Biochemist: Our starting design is an antibody Fv against an acyl carrier protein from Planctomycetota.

Target: MASVLERVTEIVSEQLGVDKDKITPETSFVTDLGADSLDTVELVMELEEEFDINIPDDAAEKIQTVGQAVDFIEKGQGGE

Starting design: VH: QITLKESGPTLVKPTQTLTLTCTVSGFSLTERRVHWIRQPPGKALEWLGVIWGDGRTYYNAAFMSRLTITKDNSKNQVVLTMNNMDPVDTATYYCARNLRLSRFFGYWGQGTLVTVSS VL: DIQMTQSPSSLSASVGDRVTITCKASQDIKYYLAWYQQKPGKAPKLLIYDASNRYTGVPDRFSGSGYGTDFTFTISSLQPEDIATYFCQQARKYPYTFGQGTKLEIK

A model of the two together, with the target as the first chain:
Amino acid sequence: MASVLERVTEIVSEQLGVDKDKITPETSFVTDLGADSLDTVELVMELEEEFDINIPDDAAEKIQTVGQAVDFIEKGQGGE
Amino acid sequence: QITLKESGPTLVKPTQTLTLTCTVSGFSLTERRVHWIRQPPGKALEWLGVIWGDGRTYYNAAFMSRLTITKDNSKNQVVLTMNNMDPVDTATYYCARNLRLSRFFGYWGQGTLVTVSS
Amino acid sequence: DIQMTQSPSSLSASVGDRVTITCKASQDIKYYLAWYQQKPGKAPKLLIYDASNRYTGVPDRFSGSGYGTDFTFTISSLQPEDIATYFCQQARKYPYTFGQGTKLEIK
């Protein structure tokens, strides 16, 4: 099964039109990939759907890099 | 144990408003989204819409003008309201939940058949 | 909306037969496809998600494959309890859409 990092990378690549090979955990959505506010809202929505999680606005504001998104998602995977 | 169960009227007249309730157990409505899907007799399933943990809703455009999904987190209830019912709206109505880490429905209510006729 | 077209619409086979059902999407849905089993009067049961992953408790005889627009669902050795309608669903984009179903009967 694809890891959370691999799945997040796929989503970021498709949503922002960036080559997967150029995405690392340190990659910033805004400063490295040029995401605007609409891009970040849409990216958050896609991550919520993919991982079946809720990302509150205050958490979304703190998620600036791919690695931070992965960390949030992995932390939220607990509970049945 | 995750369960969902639909309840509400089984017979409505044309032009009336349908209200169905999905009562959930085994998970929190603040953390997970719930979908409504219907199936006309002998036909394909039709996705109606979804309500997310934070209350955001997305509707199938074909039903958007007369469809509302709401919830009460403390009562574990998701409510479907569909105005102006017509005989073509006769269907079994389901509520369903995604698998964790997937977009696909692993948990379904038993469904309730709603017949729209005079 | 993404249209899902299944083939065939009905199928009759013997116990032990290999059964194949196909599903075609009107646009690229990558791997965002599931297969469900539905028996009369019952809610659908998820069998395969993300094109090829068997859901928990689903027997090994059920499998799925495909990517993009063309998808295949296979029952390797048909059992009597497999009498049902089978259908696919895409979840690439809202609204989620379903195939019309394939009614499977035992000869």

Numbering runs sequentially along each chain. How does the antibody sit?

Structural biologist: It has no reliably predicted position on the target. All structures and binding outcomes here are computed, and none has been measured.

Biochemist: Is predicted binding lower or higher after heavy-chain L101M?

Structural biologist: Far higher, so this becomes the best design so far. A defined pose appears, with Met101 in CDR-H3 lying against target Phe51 and Gln77 and making a backbone hydrogen bond to target Arg7. Flexible, unbranched methionine may fit beside that aromatic ring better than leucine.

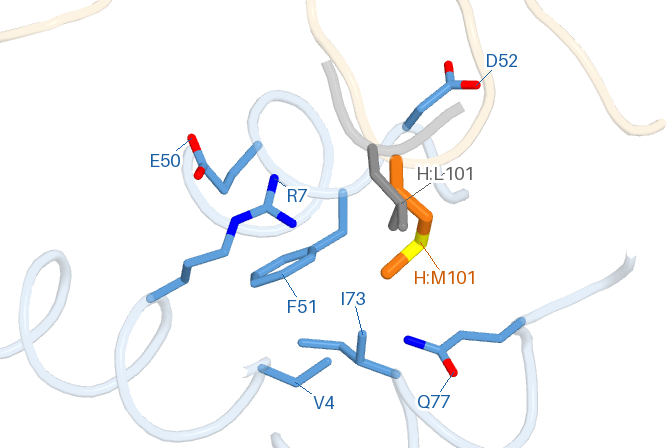
Heavy-chain L101M near target Arg7, Phe51 and Gln77, with the old side chain gray, the new one orange and target residues blue. These views use one predicted model apiece and draw its polar contacts as dashes; the text goes by what most predictions agree on, which may be fewer bonds.

Biochemist: Would adding heavy-chain W52L, R100N and Y107L improve our hit?

Structural biologist: No, a predicted setback. Leu52 loses tryptophan's packing against target Glu48 and Glu49. Asn100 lacks arginine's salt bridge to target Asp52 and its hydrogen bonds to the target backbone. Either loss could matter, while position 107 makes no lasting contact before or after.

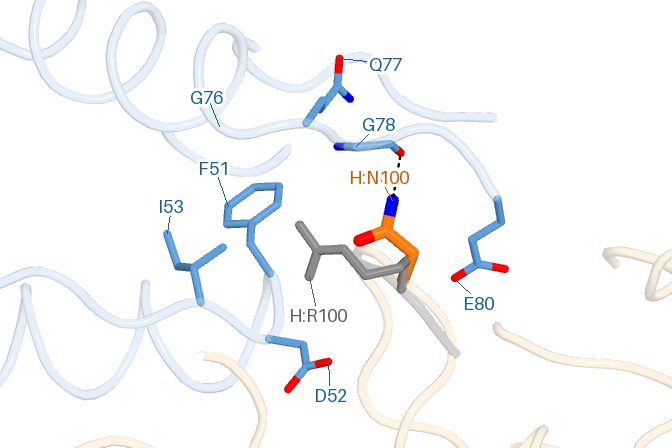
Heavy-chain R100N near target Asp52, Gly76 and Glu80.

Biochemist: Stronger or weaker with heavy-chain W52R alone?

Structural biologist: Much weaker, by prediction. Trp52 in CDR-H2 rests against target Glu48 and Glu49, and with arginine the pose becomes uncertain. Charge apparently cannot replace the ring's packing in this setting.

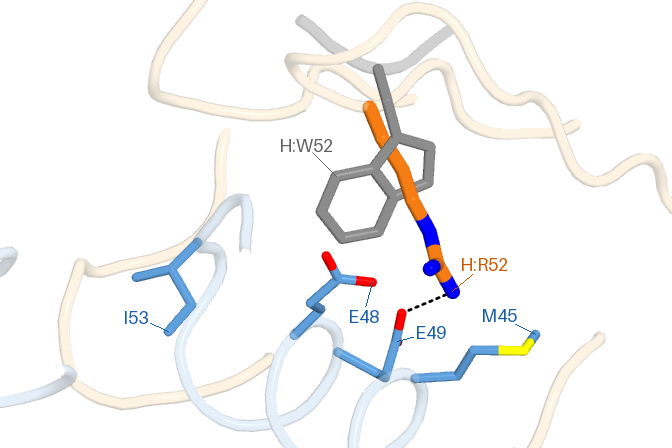
Heavy-chain W52R near target Glu48 and Glu49.

Biochemist: Does heavy-chain M101K lower or raise binding?

Structural biologist: It lowers predicted binding sharply, leaving no dependable pose. Lysine is flexible too, but probably pays for bringing a charge where methionine covers target Phe51.

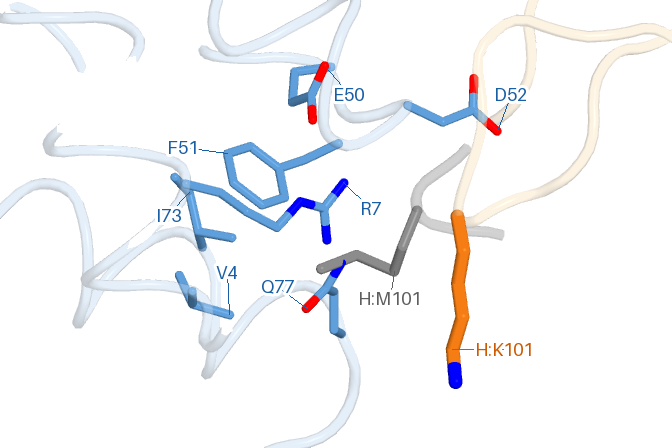
Heavy-chain M101K near target Arg7 and Phe51.

Biochemist: Would the variant with heavy-chain W52K, D54Y and S102H be an improvement?

Structural biologist: No, a large predicted setback. Beforehand, Trp52 lies against the target's glutamates, Asp54 meets target Asn54, and Ser102 grazes target Glu50 and Asp52. Afterwards the antibody cannot be placed reliably, and no single swap can be blamed.

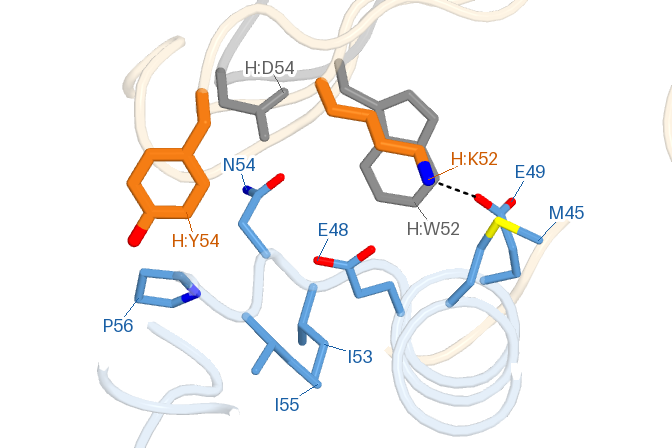
Heavy-chain W52K and D54Y near target Glu48, Glu49 and Asn54.

Biochemist: Which word fits heavy-chain D54S with R103E, stronger or weaker?

Structural biologist: Weaker, by a wide predicted margin, with the pose unresolved. Arg103 in CDR-H3 forms salt bridges with target Glu46 and Glu50, which would probably repel a glutamate. Replacing heavy-chain Asp54 may also contribute.

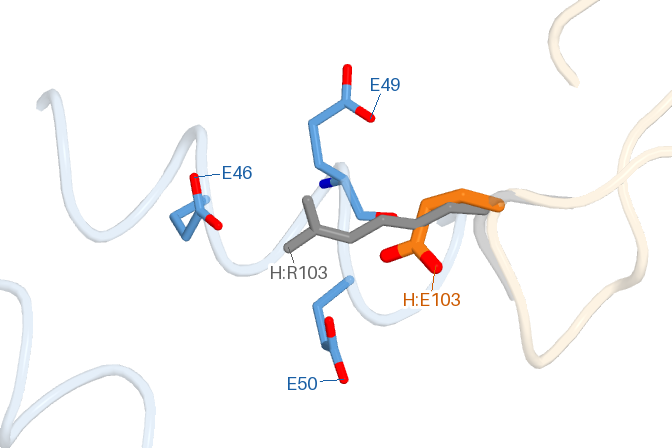
Heavy-chain R103E, laid onto the earlier design's pose, near target Glu46 and Glu50.

Biochemist: Is binding lower or higher after heavy-chain W52L and M101L?

Structural biologist: Far lower in the prediction. Both packing side chains are replaced, and no clear pose emerges. Leu52 allows a pose in the earlier variant that keeps Met101, which casts suspicion on Leu101.

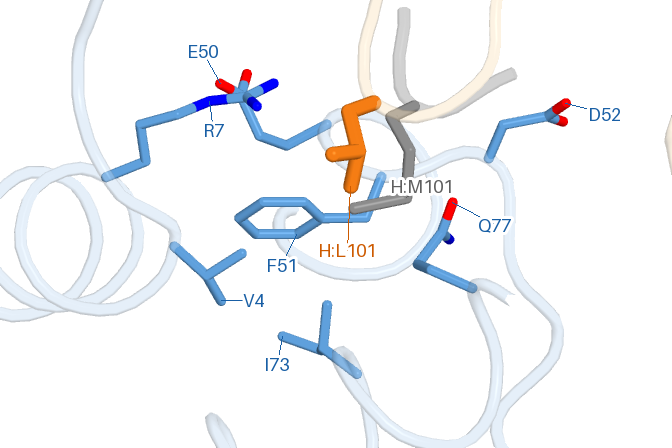
Heavy-chain M101L near target Phe51 and Gln77.

Biochemist: Would we gain from heavy-chain R56E and N98Y with light-chain Y49I?

Structural biologist: No, a major predicted setback, with no trustworthy pose. Heavy-chain Arg56 pairs with target Glu48, so glutamate there plausibly brings repulsion. But heavy-chain Asn98 meets target Asp52, and light-chain framework Tyr49 brushes target Met1, so those swaps may count too.

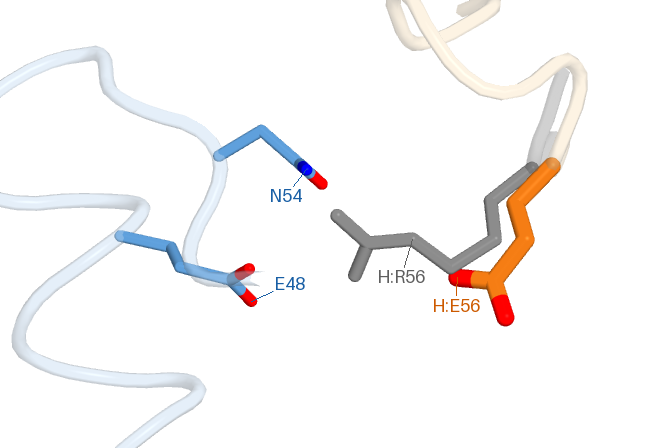
Heavy-chain R56E, laid onto the earlier design's pose, near target Glu48 and Asn54.

Biochemist: Stronger or weaker with heavy-chain L99I and light-chain R92K?

Structural biologist: Neither; predicted binding is about equal, so neither swap is kept. Isoleucine skims target Asp52 as leucine does. Lys92 in CDR-L3 keeps the salt bridge to target Glu14 but loses the one to Glu46, which seems dispensable.

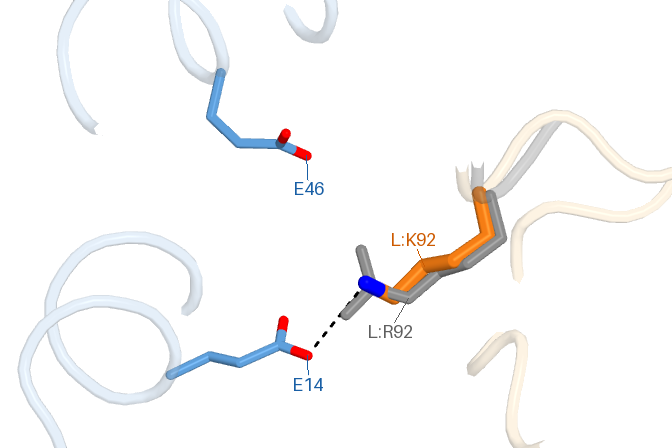
Light-chain R92K near target Glu14 and Glu46.

Biochemist: Lower or higher after heavy-chain Y58V?

Structural biologist: Essentially the same, as computed, and tyrosine stays. It only grazes target Met45, so valine's lack of contact probably costs little.

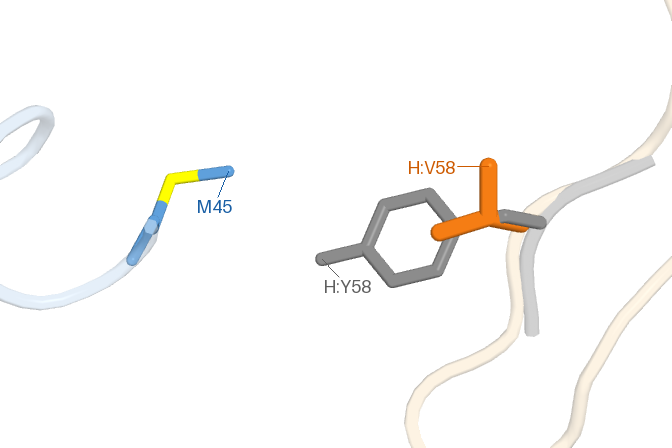
Heavy-chain Y58V near target Met45.

Biochemist: Would heavy-chain R103K and Y107H with light-chain N53P improve things?

Structural biologist: No, a predicted setback. Lys103 lies against target Glu49 but loses the salt bridges to target Glu46 and Glu50, perhaps lacking arginine's reach and broad charged tip. His107 stays out of contact, but light-chain Pro53 loosens the packing against target Met1, so the cause is uncertain.

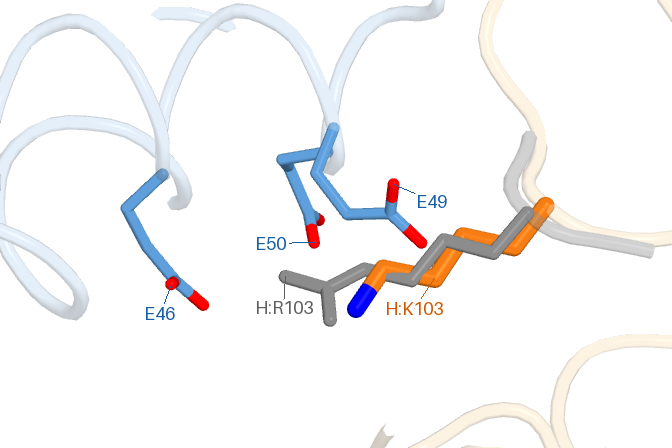
Heavy-chain R103K near target Glu46, Glu49 and Glu50.

Biochemist: Is the variant with heavy-chain W52R, Y58K and M101G stronger or weaker?

Structural biologist: Much weaker in the model. Arg52 trades packing for salt bridges to target Glu48 and Glu49, while Lys58 finds no stable partner. Gly101 keeps the backbone hydrogen bond to target Arg7 but has no side chain to cover target Phe51, a likely cost.

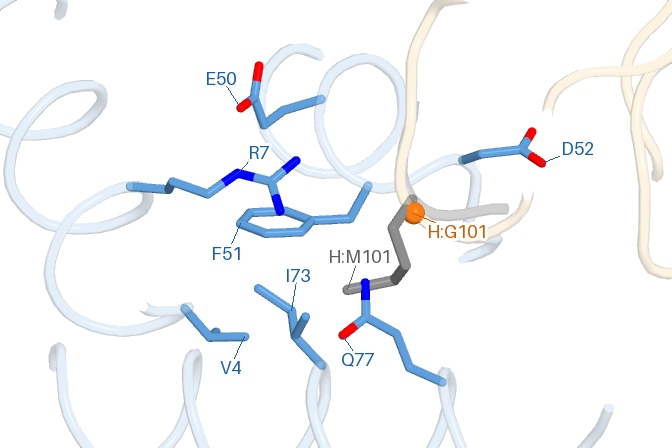
Heavy-chain M101G near target Arg7, Phe51 and Gln77.

Biochemist: Does binding fall or rise with heavy-chain R103N and light-chain N53L?

Structural biologist: Predicted binding falls steeply, and the placement becomes unreliable. Short, neutral asparagine cannot reproduce arginine's salt bridges, though replacing light-chain Asn53 beside target Met1 could also matter.

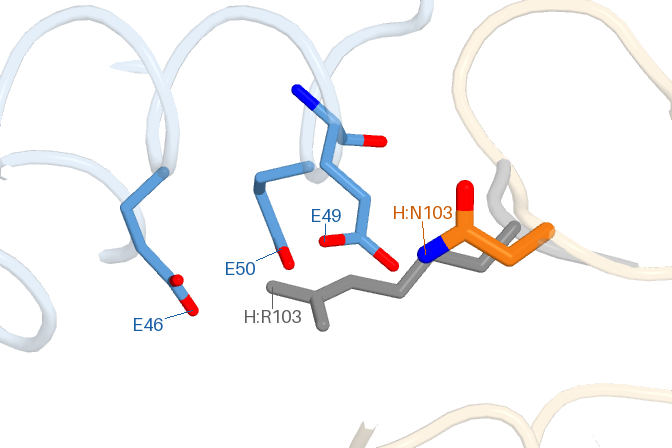
Heavy-chain R103N near target Glu46 and Glu50.

Biochemist: Would heavy-chain L99A with light-chain Y96R improve our hit?

Structural biologist: Yes, a predicted improvement, and both join heavy-chain Met101 in the best design so far. In CDR-L3, tyrosine's hydrogen bond to target Glu49 becomes arginine's salt bridge, a plausible contributor, though neither swap is tried alone. Ala99, like leucine, merely brushes target Asp52. Meanwhile, heavy-chain Trp52 loses its packing.

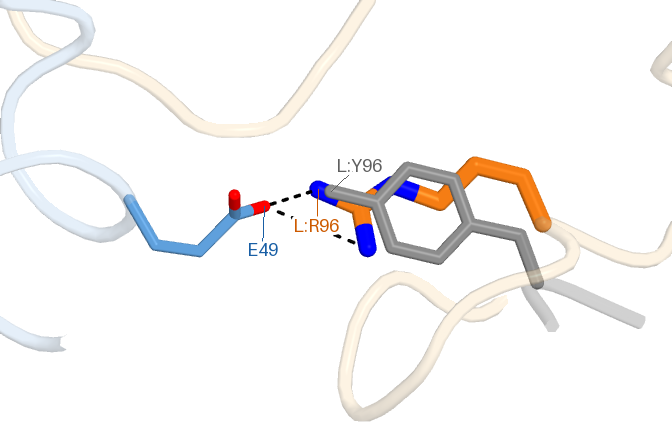
Light-chain Y96R near target Glu49.

Biochemist: Stronger or weaker after adding heavy-chain W52R and A99K with light-chain Y94R?

Structural biologist: Stronger, by prediction, and all are kept. Arg52 pairs with target Glu48, Arg94 replaces tyrosine's hydrogen bond and packing at target Glu49 with a salt bridge, and Lys99 has no persistent contact. With Trp52 already disengaged, arginine may now displace nothing useful, though no swap earns sole credit.

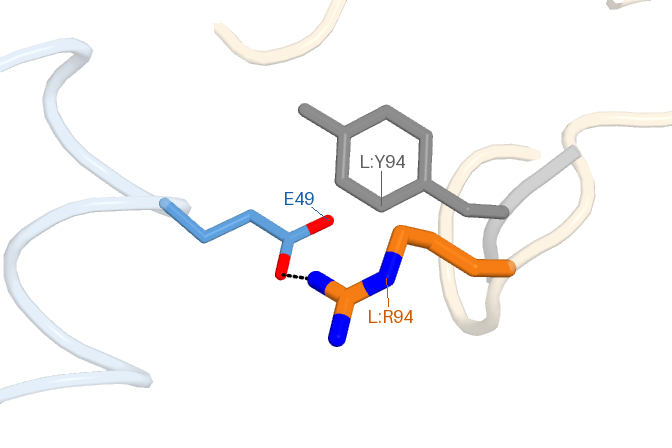
Light-chain Y94R near target Glu49.

Biochemist: Which design ranks highest overall?

Structural biologist: That variant, predicted to bind far better than the start. It carries heavy-chain W52R, L99K and L101M with light-chain Y94R and Y96R.

Final design: VH: QITLKESGPTLVKPTQTLTLTCTVSGFSLTERRVHWIRQPPGKALEWLGVIRGDGRTYYNAAFMSRLTITKDNSKNQVVLTMNNMDPVDTATYYCARNKRMSRFFGYWGQGTLVTVSS VL: DIQMTQSPSSLSASVGDRVTITCKASQDIKYYLAWYQQKPGKAPKLLIYDASNRYTGVPDRFSGSGYGTDFTFTISSLQPEDIATYFCQQARKRPRTFGQGTKLEIK

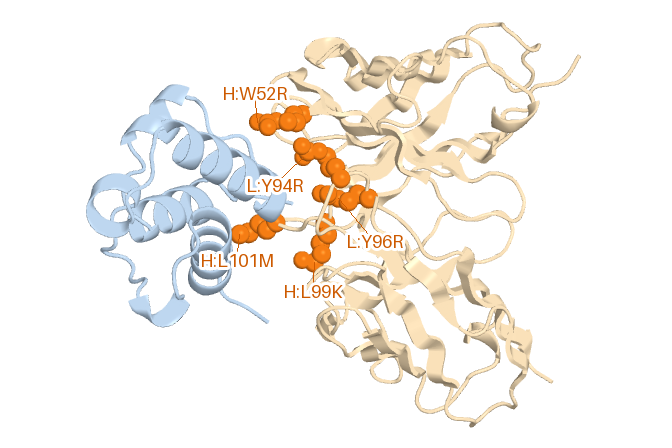
The final complex, target pale blue and binder pale orange, with side chains that differ from the start as orange spheres.

Biochemist: What does this target want from a binder?

Structural biologist: The predictions favor methionine at heavy-chain 101, against target Phe51, amid positive charges facing the acidic surface. Heavy-chain Arg103 spans target Glu46 and Glu50, heavy-chain Arg100 holds the backbone of the target's tail, and light-chain Arg94 and Arg96 share target Glu49. Either arginine or lysine serves at light-chain 92.

They disfavor leucine, lysine or glycine at heavy-chain 101, and variants that replace heavy-chain Arg103 or face the target's glutamates with more acid. The value of added positive charge seems to depend on context: heavy-chain Arg52 appears in an improved design only once tryptophan there has stopped packing.